# A minibinder on the face of an ACT domain-containing protein

The starting design is a helical minibinder of 66 residues, modelled against an ACT domain-containing protein from an Elusimicrobiota bacterium.

Target: MAKNKLVQYSVPLSNEPGALSKLTKTLAAEKINVTSFMSESLSDVAYFRFLAEESNNVKRLLEKSGYQAFETPAVDVELSNKPGELNRLAKALGEKGVNILNIYATANPGEYSGRVVLIVDQPEKAQPLLAKFSLNGGREVLTA

Starting design: SRAERLAETAKRFLELEAQSQLNGPEFAQWFQKKLEKSMKRHPDDPEMQAALQEAYDLAEEFLKNN

Here is the predicted structure of the unmutated complex.
Amino acid sequence: MAKNKLVQYSVPLSNEPGALSKLTKTLAAEKINVTSFMSESLSDVAYFRFLAEESNNVKRLLEKSGYQAFETPAVDVELSNKPGELNRLAKALGEKGVNILNIYATANPGEYSGRVVLIVDQPEKAQPLLAKFSLNGGREVLTA
Amino acid sequence: SRAERLAETAKRFLELEAQSQLNGPEFAQWFQKKLEKSMKRHPDDPEMQAALQEAYDLAEEFLKNN
């Protein structure tokens, strides 16, 4: 089986009403399933950042629709839902000097674990640390 | 001032985004185009021009080294 590559997509948008709905309409038309997202404004630029299921060709599809899209390597871990596990992970990353830039996490009631996706400044340093916390093994970091 | 805050924000944004992206040079070039457009929208604001030019030059330095 081919290994999945995981990236965060970042799409700069105008700070206009309806800009996000137009983007999400495009994502829906291309059958891109956004699993997590965030919005961030910096100066005159709003960024819509997201993760997607089966994320092959997302950048190209967005560019064909007239958007700019940028990819950032992401790392993930299937983390136990026990109290304190996220804190232990964050502490291990901090002790190795890895900064967490963004986190995507979903709590699923009744499940023993959940997926945590991290954007870090040093993904190759983070990957081996995440493997120590993983219940399902980590995914490889997508590199250019 | 507003111009100084814009310049500081733009510099931090460039540093964080360009280095973390798989498409760093593409991002830097896109960012320069946005700065050029902003300069054209503020032709009579020398503080804004200087702040935007400083951010532009940082992106140019990134492109020279990558």

The structures here are computed models, and every effect on binding is a prediction drawn from them. Target residues are labelled as such; all others belong to the binder.

On the first helix, Thr9 and Phe13 rest on target Leu42, Phe13 and Glu17 touch target Tyr47, and Glu17 forms a salt bridge with target Arg49. The following loop, Gln21 to Asn23, hydrogen-bonds to the backbone of target Glu71. On the second helix, Glu26, Phe27 and Trp30 gather around target Phe70.

Each variant is compared with the baseline, the best design so far, which stays in place unless a new one is named.

## The loop and its flanking helices

Problem. Asn23 touches target Lys59 and hydrogen-bonds to the backbone of target Glu71. Does glutamine in place of Asn23 make this a weaker binder?

Solution. Yes, it is predicted to be weaker, and the model finds no reliable placement for it. Glutamine carries the same amide one carbon farther out, which may fit poorly in these surroundings.

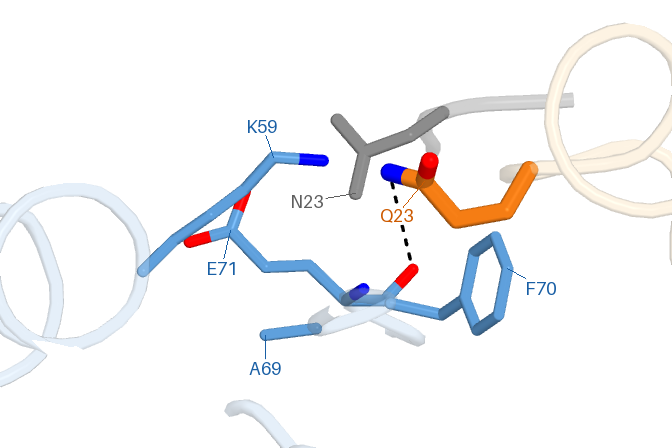
Glutamine in place of Asn23 near target Lys59 and Glu71, with the old side chain gray, the new one orange and target residues blue. These views use one predicted model apiece and draw its polar contacts as dashes; the text follows the consensus of the predictions, so the two can differ.

Problem. Phe13 lies on target Leu42 and Tyr47. Glu26 pairs with target Lys59 and touches target Phe70, close to the like-charged target Glu63. Are tyrosine in place of Phe13 and serine in place of Glu26 positive, negative or null for affinity?

Solution. Negative, by prediction, with the docking left uncertain. Serine cannot keep the salt bridge and tyrosine adds polarity to a hydrophobic contact; either could be responsible.

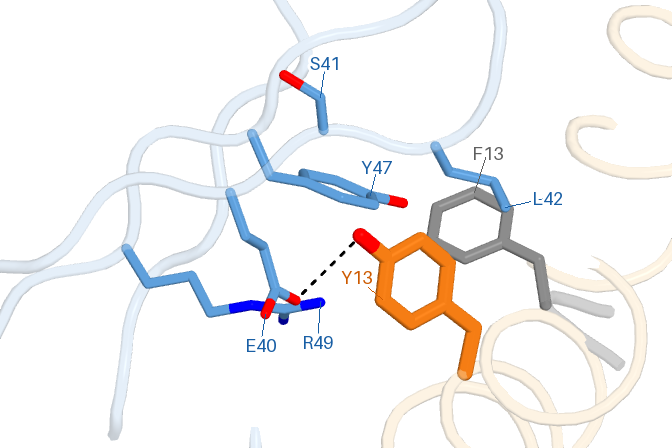
Tyrosine in place of Phe13, with target Leu42 and Tyr47.

Problem. Leu6 has no steady contact, Glu17 meets target Tyr47 and Arg49, and Phe27 leans on target Phe70. How would alanine in place of Leu6, alanine in place of Glu17 and leucine in place of Phe27 change the interaction?

Solution. They are expected to weaken it, and no dependable arrangement emerges. A charge pair and an aromatic ring are removed together, so their costs cannot be separated.

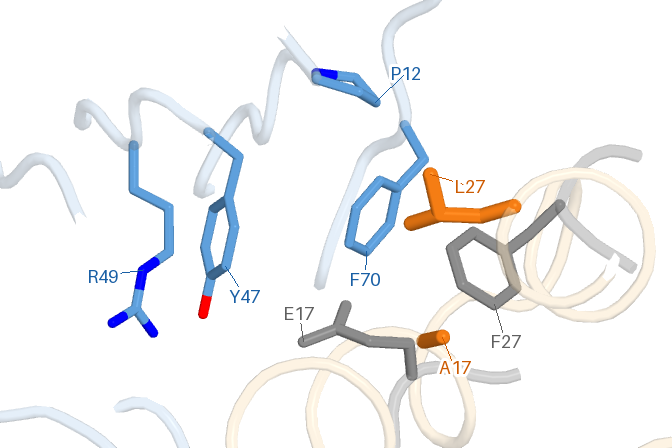
Leucine in place of Phe27 and alanine in place of Glu17, with target Phe70 and Arg49.

Problem. Leu16 and Lys34 make no lasting contact, Asn23 meets target Lys59 and Glu71, and Trp30 covers target Pro12, Gln68 and Phe70. How would the binder fare with arginine in place of Leu16, glutamine in place of Asn23, tyrosine in place of Trp30 and histidine in place of Lys34?

Solution. It is predicted to outperform the baseline, and replaces it. Arg16 reaches target Leu101, Gln23 adds a hydrogen bond to target Glu71, and Tyr30 keeps the tryptophan's partners while gaining target Tyr47. His34 packs against target Leu42, Val45 and Tyr47, hydrogen-bonding to that tyrosine and the leucine's backbone. Phe13, Phe27 and Phe31 also gain contacts. The broader interface plausibly explains the result, though no single edit can be credited, and Gln23 alone was unfavorable.

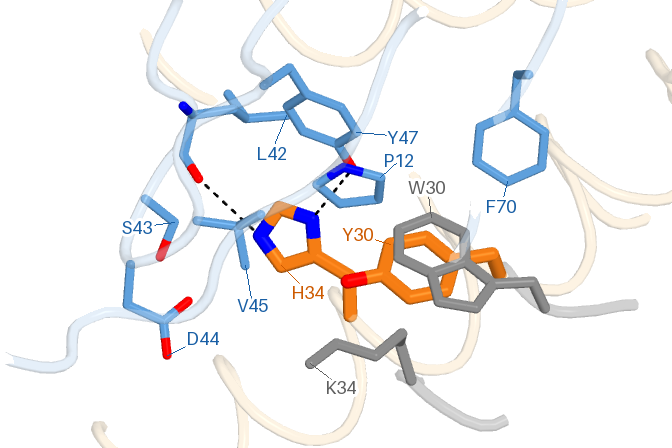
Tyrosine in place of Trp30 and histidine in place of Lys34, with target Leu42, Val45, Tyr47 and Phe70.

## The first helix and the adjoining loop

Problem. Arg16 lies against target Leu101. Does histidine in place of Arg16 weaken binding?

Solution. Yes, the predicted loss is large, and the binder's position becomes unclear. Histidine is shorter and mostly neutral, so arginine's reach or charge probably matters here.

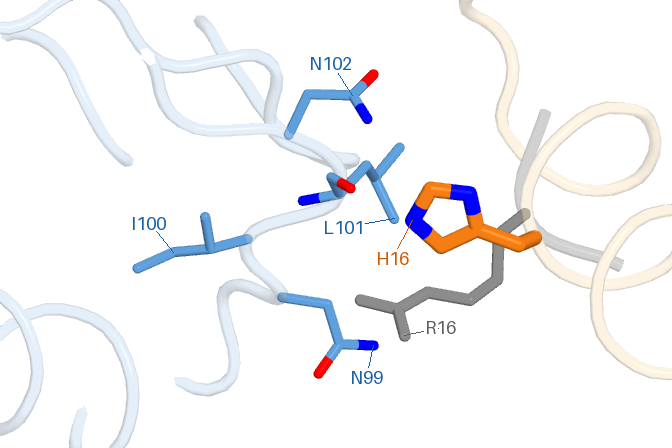
Histidine in place of Arg16, near target Leu101 and Asn102.

Problem. Gln21 currently packs against target Phe70. Is alanine in place of Gln21 positive, negative or null for affinity?

Solution. Positive in the model, making this the baseline. Ala21 only grazes target Phe70, Glu71 and Thr72, while Phe31 gains target Tyr47. The contacts explain little, but a shorter side chain may let the binder settle more comfortably.

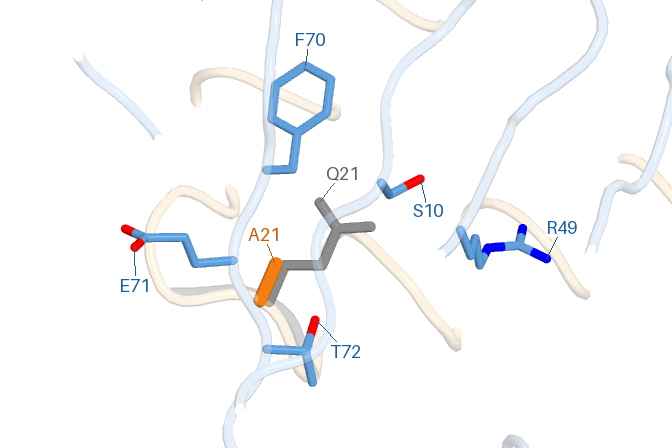
Alanine in place of Gln21, with target Phe70, Glu71 and Thr72.

Problem. Glu17 pairs with target Arg49, Ala21 skims target Phe70 through Thr72, and Ser38 brushes target Ser43. How would valine in place of Glu17, glycine in place of Ala21 and asparagine in place of Ser38 change the interaction?

Solution. They are predicted to weaken it greatly, leaving no trustworthy model of the complex. Valine cannot form the salt bridge, and glycine may loosen the loop.

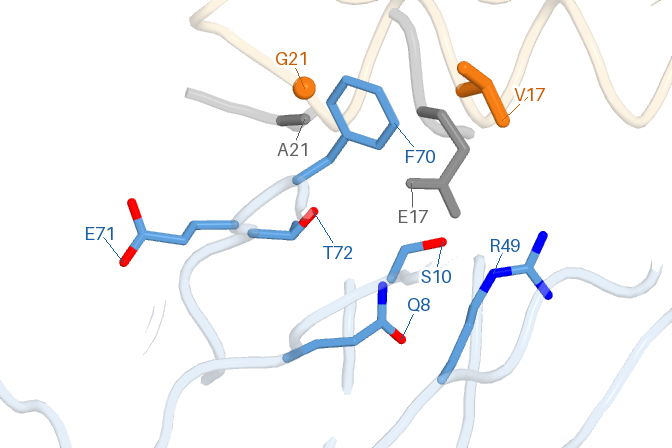
Valine in place of Glu17 and glycine in place of Ala21, overlaid on the baseline's pose near target Arg49 and Phe70.

Problem. Glu17 still pairs with target Arg49. Leu22 makes a backbone-to-backbone hydrogen bond with target Glu71 and packs against it and target Pro73. How would the binder fare with alanine in place of Glu17 and isoleucine in place of Leu22?

Solution. Far worse than the baseline, by prediction, with no settled placement. The acid is lost again, and isoleucine's branch close to the backbone could also disturb the loop.

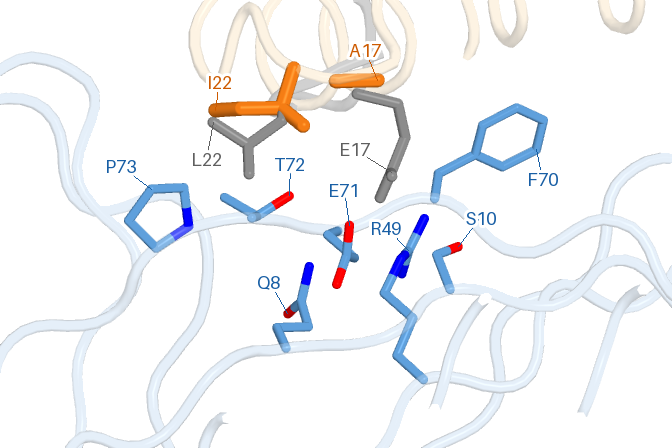
Isoleucine in place of Leu22 and alanine in place of Glu17, overlaid on the baseline's pose near target Arg49, Glu71 and Pro73.

Problem. Leu6 now touches target Leu42, and Arg16 pairs with target Glu40 while lying on target Leu101. Ala21 and Ser38 make only glancing contacts. Do threonine in place of Leu6, asparagine in place of Arg16, aspartate in place of Ala21 and glutamine in place of Ser38 make a weaker binder?

Solution. Yes, weaker in the model. Asn16 hydrogen-bonds to target Gln8 and Thr72, and Gln38 to target Ser43, but Thr6 scarcely reaches target Leu42 and Asp21 finds no steady partner. Leu22 and Phe31 each lose a contact, while Glu17 gains one. The new hydrogen bonds apparently do not repay the lost salt bridge and packing.

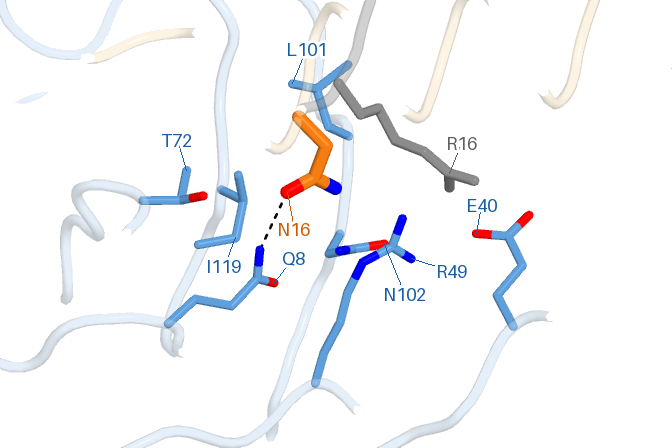
Asparagine in place of Arg16, with target Gln8, Glu40, Thr72 and Leu101.

Problem. Phe13 rests on target Glu40, Leu42 and Tyr47. Ser20 lightly touches target Thr72, Pro73 and Leu101, and Ala21 skims target Phe70 through Thr72. Are tyrosine in place of Phe13, tyrosine in place of Ser20 and isoleucine in place of Ala21 positive, negative or null?

Solution. Strongly negative for predicted affinity. Tyr13 hydrogen-bonds to target Glu40, Tyr20 meets target Leu101 and Asp121, and Ile21 packs on target Phe70. However, Arg16 loses target Leu101 and Arg41 loses target Asp44, suggesting that the added bulk displaces useful contacts.

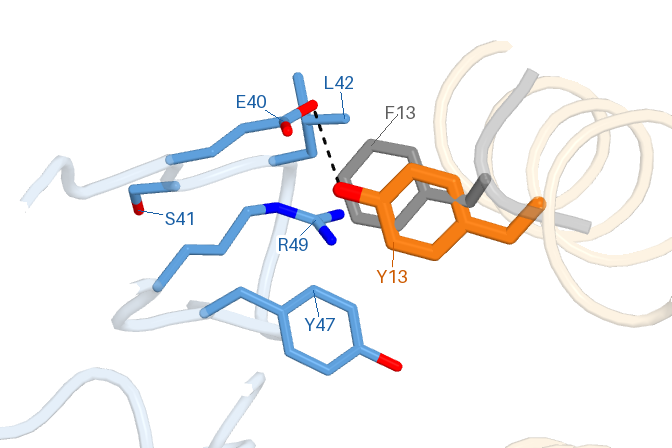
Tyrosine in place of Phe13, with target Glu40, Leu42 and Tyr47.

## Both helices and the loop between them

Problem. Ser20 remains in faint contact, Gln23 engages target Lys59, Phe70 and Glu71, and Lys37 brushes target Asp44. How would isoleucine in place of Ser20, asparagine in place of Gln23 and arginine in place of Lys37 change the interaction?

Solution. They are predicted to strengthen it, and all three enter the baseline. Ile20 packs against target Thr72 and Asp121, Asn23 keeps both hydrogen bonds to target Glu71, and Arg37 has no stable partner. Glu15 gains target Leu101 and Arg16's backbone bonds to target Thr72, though Phe31 leaves target Tyr47. Fuller packing at position 20 and the shorter amide at 23 are both plausible contributors.

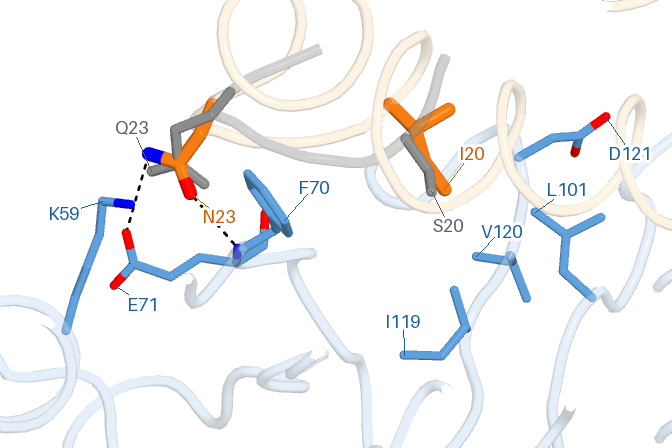
Asparagine in place of Gln23 and isoleucine in place of Ser20, with target Lys59, Glu71 and Asp121.

Problem. His34 packs against target Leu42, Val45 and Tyr47, hydrogen-bonding to the first and last. How would the binder fare with phenylalanine in place of His34?

Solution. It is expected to fall behind the baseline. Phe34 touches only target Val45, and Leu6, Arg12 and Phe13 also lose contacts. A ring alone seems insufficient: histidine's nitrogens offer hydrogen bonds that phenylalanine cannot.

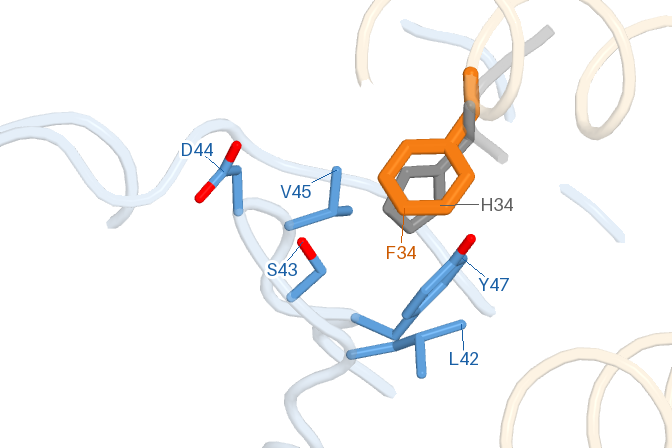
Phenylalanine in place of His34, with target Leu42, Val45 and Tyr47.

Problem. Ala21 now grazes target Glu71 through Pro73, while Ala55, on the third helix, has no steady contact. Do threonine in place of Ala21 and valine in place of Ala55 weaken binding?

Solution. No, binding is predicted to be stronger, and both edits carry forward. Thr21 packs on target Phe70 and Tyr30 gains a hydrogen bond to target Tyr47, although Leu6 and Thr9 leave target Leu42 and Arg12 loses its salt bridge with target Glu40. Threonine may fill the space without crowding it. Val55 stays off the interface, but an indirect contribution remains possible.

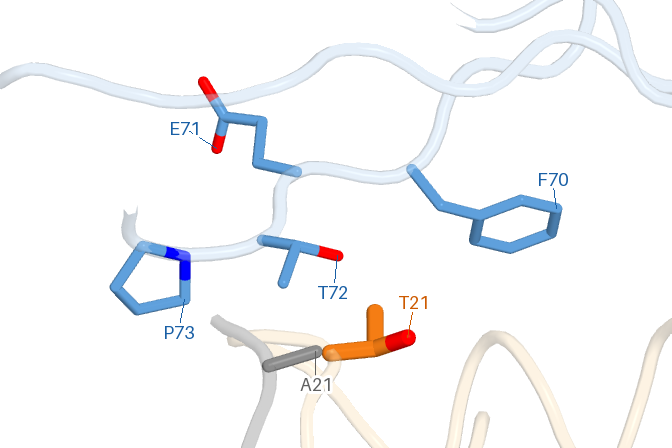
Threonine in place of Ala21, with target Phe70 through Pro73.

Problem. Glu17 pairs with target Arg49 near the like-charged target Glu40, and Ile20 sits on target Thr72 and Leu101. Are tyrosine in place of Glu17 and tyrosine in place of Ile20 positive, negative or null?

Solution. Heavily negative, by prediction. Tyr17 packs on and hydrogen-bonds to target Arg49, and Tyr20 meets target Leu101 and Asp121. Thr9, Ala10 and Arg12 gain contacts, but Tyr30 loses its hydrogen bond. A neutral ring may be a poor substitute for the charge pair, and position 20 may be overfilled.

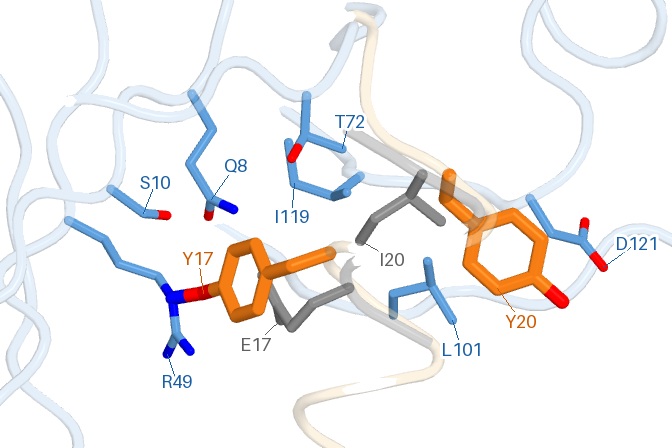
Tyrosine in place of Ile20 and of Glu17, with target Arg49, Leu101 and Asp121.

Problem. Phe13 covers target Leu42 and Tyr47. How would lysine in place of Phe13 change the interaction?

Solution. It is predicted to weaken it sharply. Lys13 still touches both and forms a salt bridge with target Glu40, but its charge lies near target Arg49. Repulsion and the loss of a broad hydrophobic ring probably outweigh the new pairing.

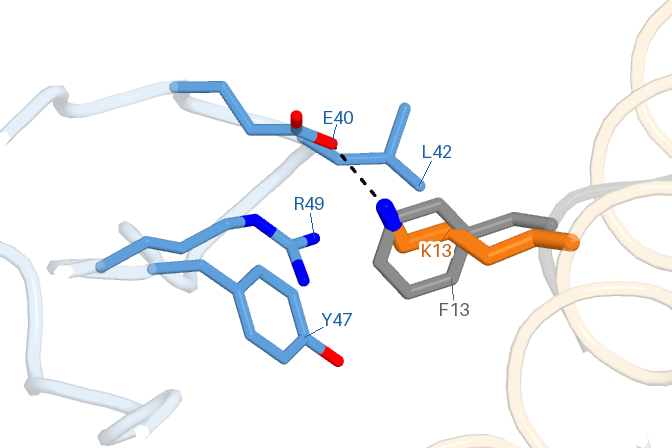
Lysine in place of Phe13, with target Glu40, Leu42, Tyr47 and Arg49.

Problem. Glu26 pairs with target Lys59 and packs on target Phe70, close to target Glu63. How would the binder fare with asparagine in place of Glu26?

Solution. Much worse than the baseline in the model. Asn26 hardly reaches target Lys59 or Phe70. Glutamate's length and charge appear to be worth more than relief from the neighboring acid.

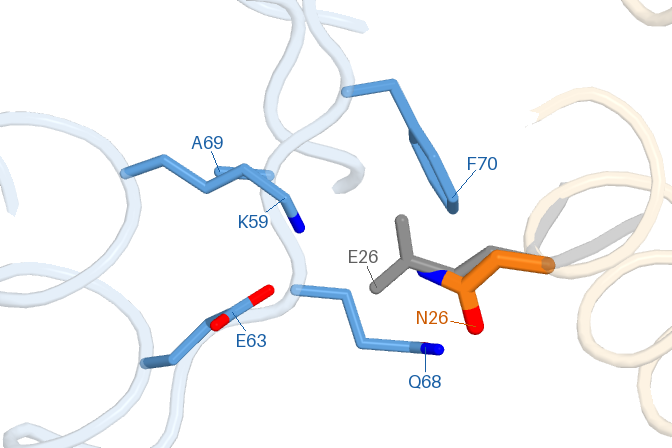
Asparagine in place of Glu26, with target Lys59, Glu63 and Phe70.

Problem. Leu22 bonds backbone to backbone with target Glu71 and packs against it and target Pro73. Does glutamate in place of Leu22 make a weaker binder?

Solution. Yes, far weaker by prediction. Glu22 keeps the backbone bond and the proline contact, but puts a negative charge beside target Glu71. Thr21 and Asn23 gain hydrogen bonds to that residue's backbone, while Thr21 loses target Phe70. Exchanging hydrophobic packing for repulsion is the likely cost.

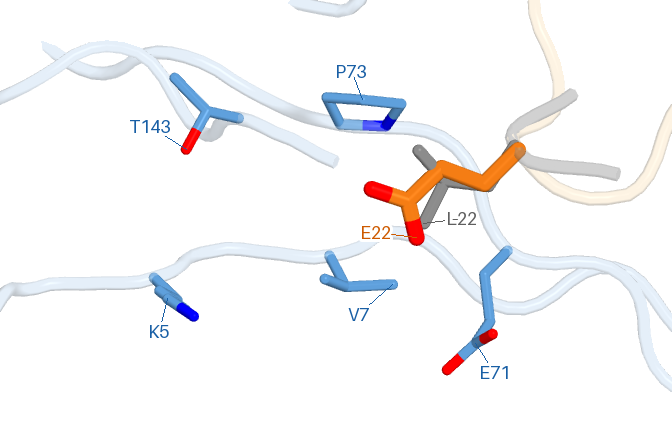
Glutamate in place of Leu22, with target Glu71 and Pro73.

## The whole interface

The best design is the variant that introduced Thr21 and Val55. It also carries Arg16, Ile20, Tyr30, His34 and Arg37, and is predicted to bind far better than the starting design, with a confidently modelled interface.

Final design: SRAERLAETAKRFLEREAQITLNGPEFAQYFQKHLERSMKRHPDDPEMQAALQEVYDLAEEFLKNN

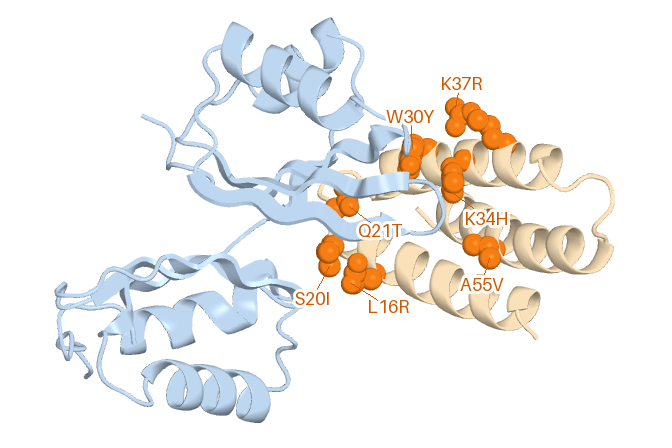
The final complex, with the target pale blue, the binder pale orange and side chains that differ from the start as orange spheres.

The predictions favor a hydrophobic center: Phe13 over target Leu42 and Tyr47, Phe31 on target Leu42, and Phe27 and Tyr30 against target Phe70. In the loop, they favor nonpolar Leu22 beside target Glu71 and Pro73, with a modest side chain such as threonine or alanine at 21. Isoleucine at 20 accompanies a gain, though it is never tested alone. Histidine is preferred to phenylalanine at 34, even though its contacts are not among the steady ones in the final model.

Around that center, they favor long, charged side chains: Arg16 toward target Glu40, Glu17 toward target Arg49 and Glu26 toward target Lys59. Single edits support positions 16 and 26, whereas Glu17 is only ever replaced alongside other edits.

The models argue against lysine at 13, an acid at 22 and shorter neutral residues at 16 or 26. Tyrosine at 13 or 20 also appears only in poorer variants, always with other edits. On this surface, an extra hydrogen bond or salt bridge is not expected to help if it costs established packing or brings like charges together.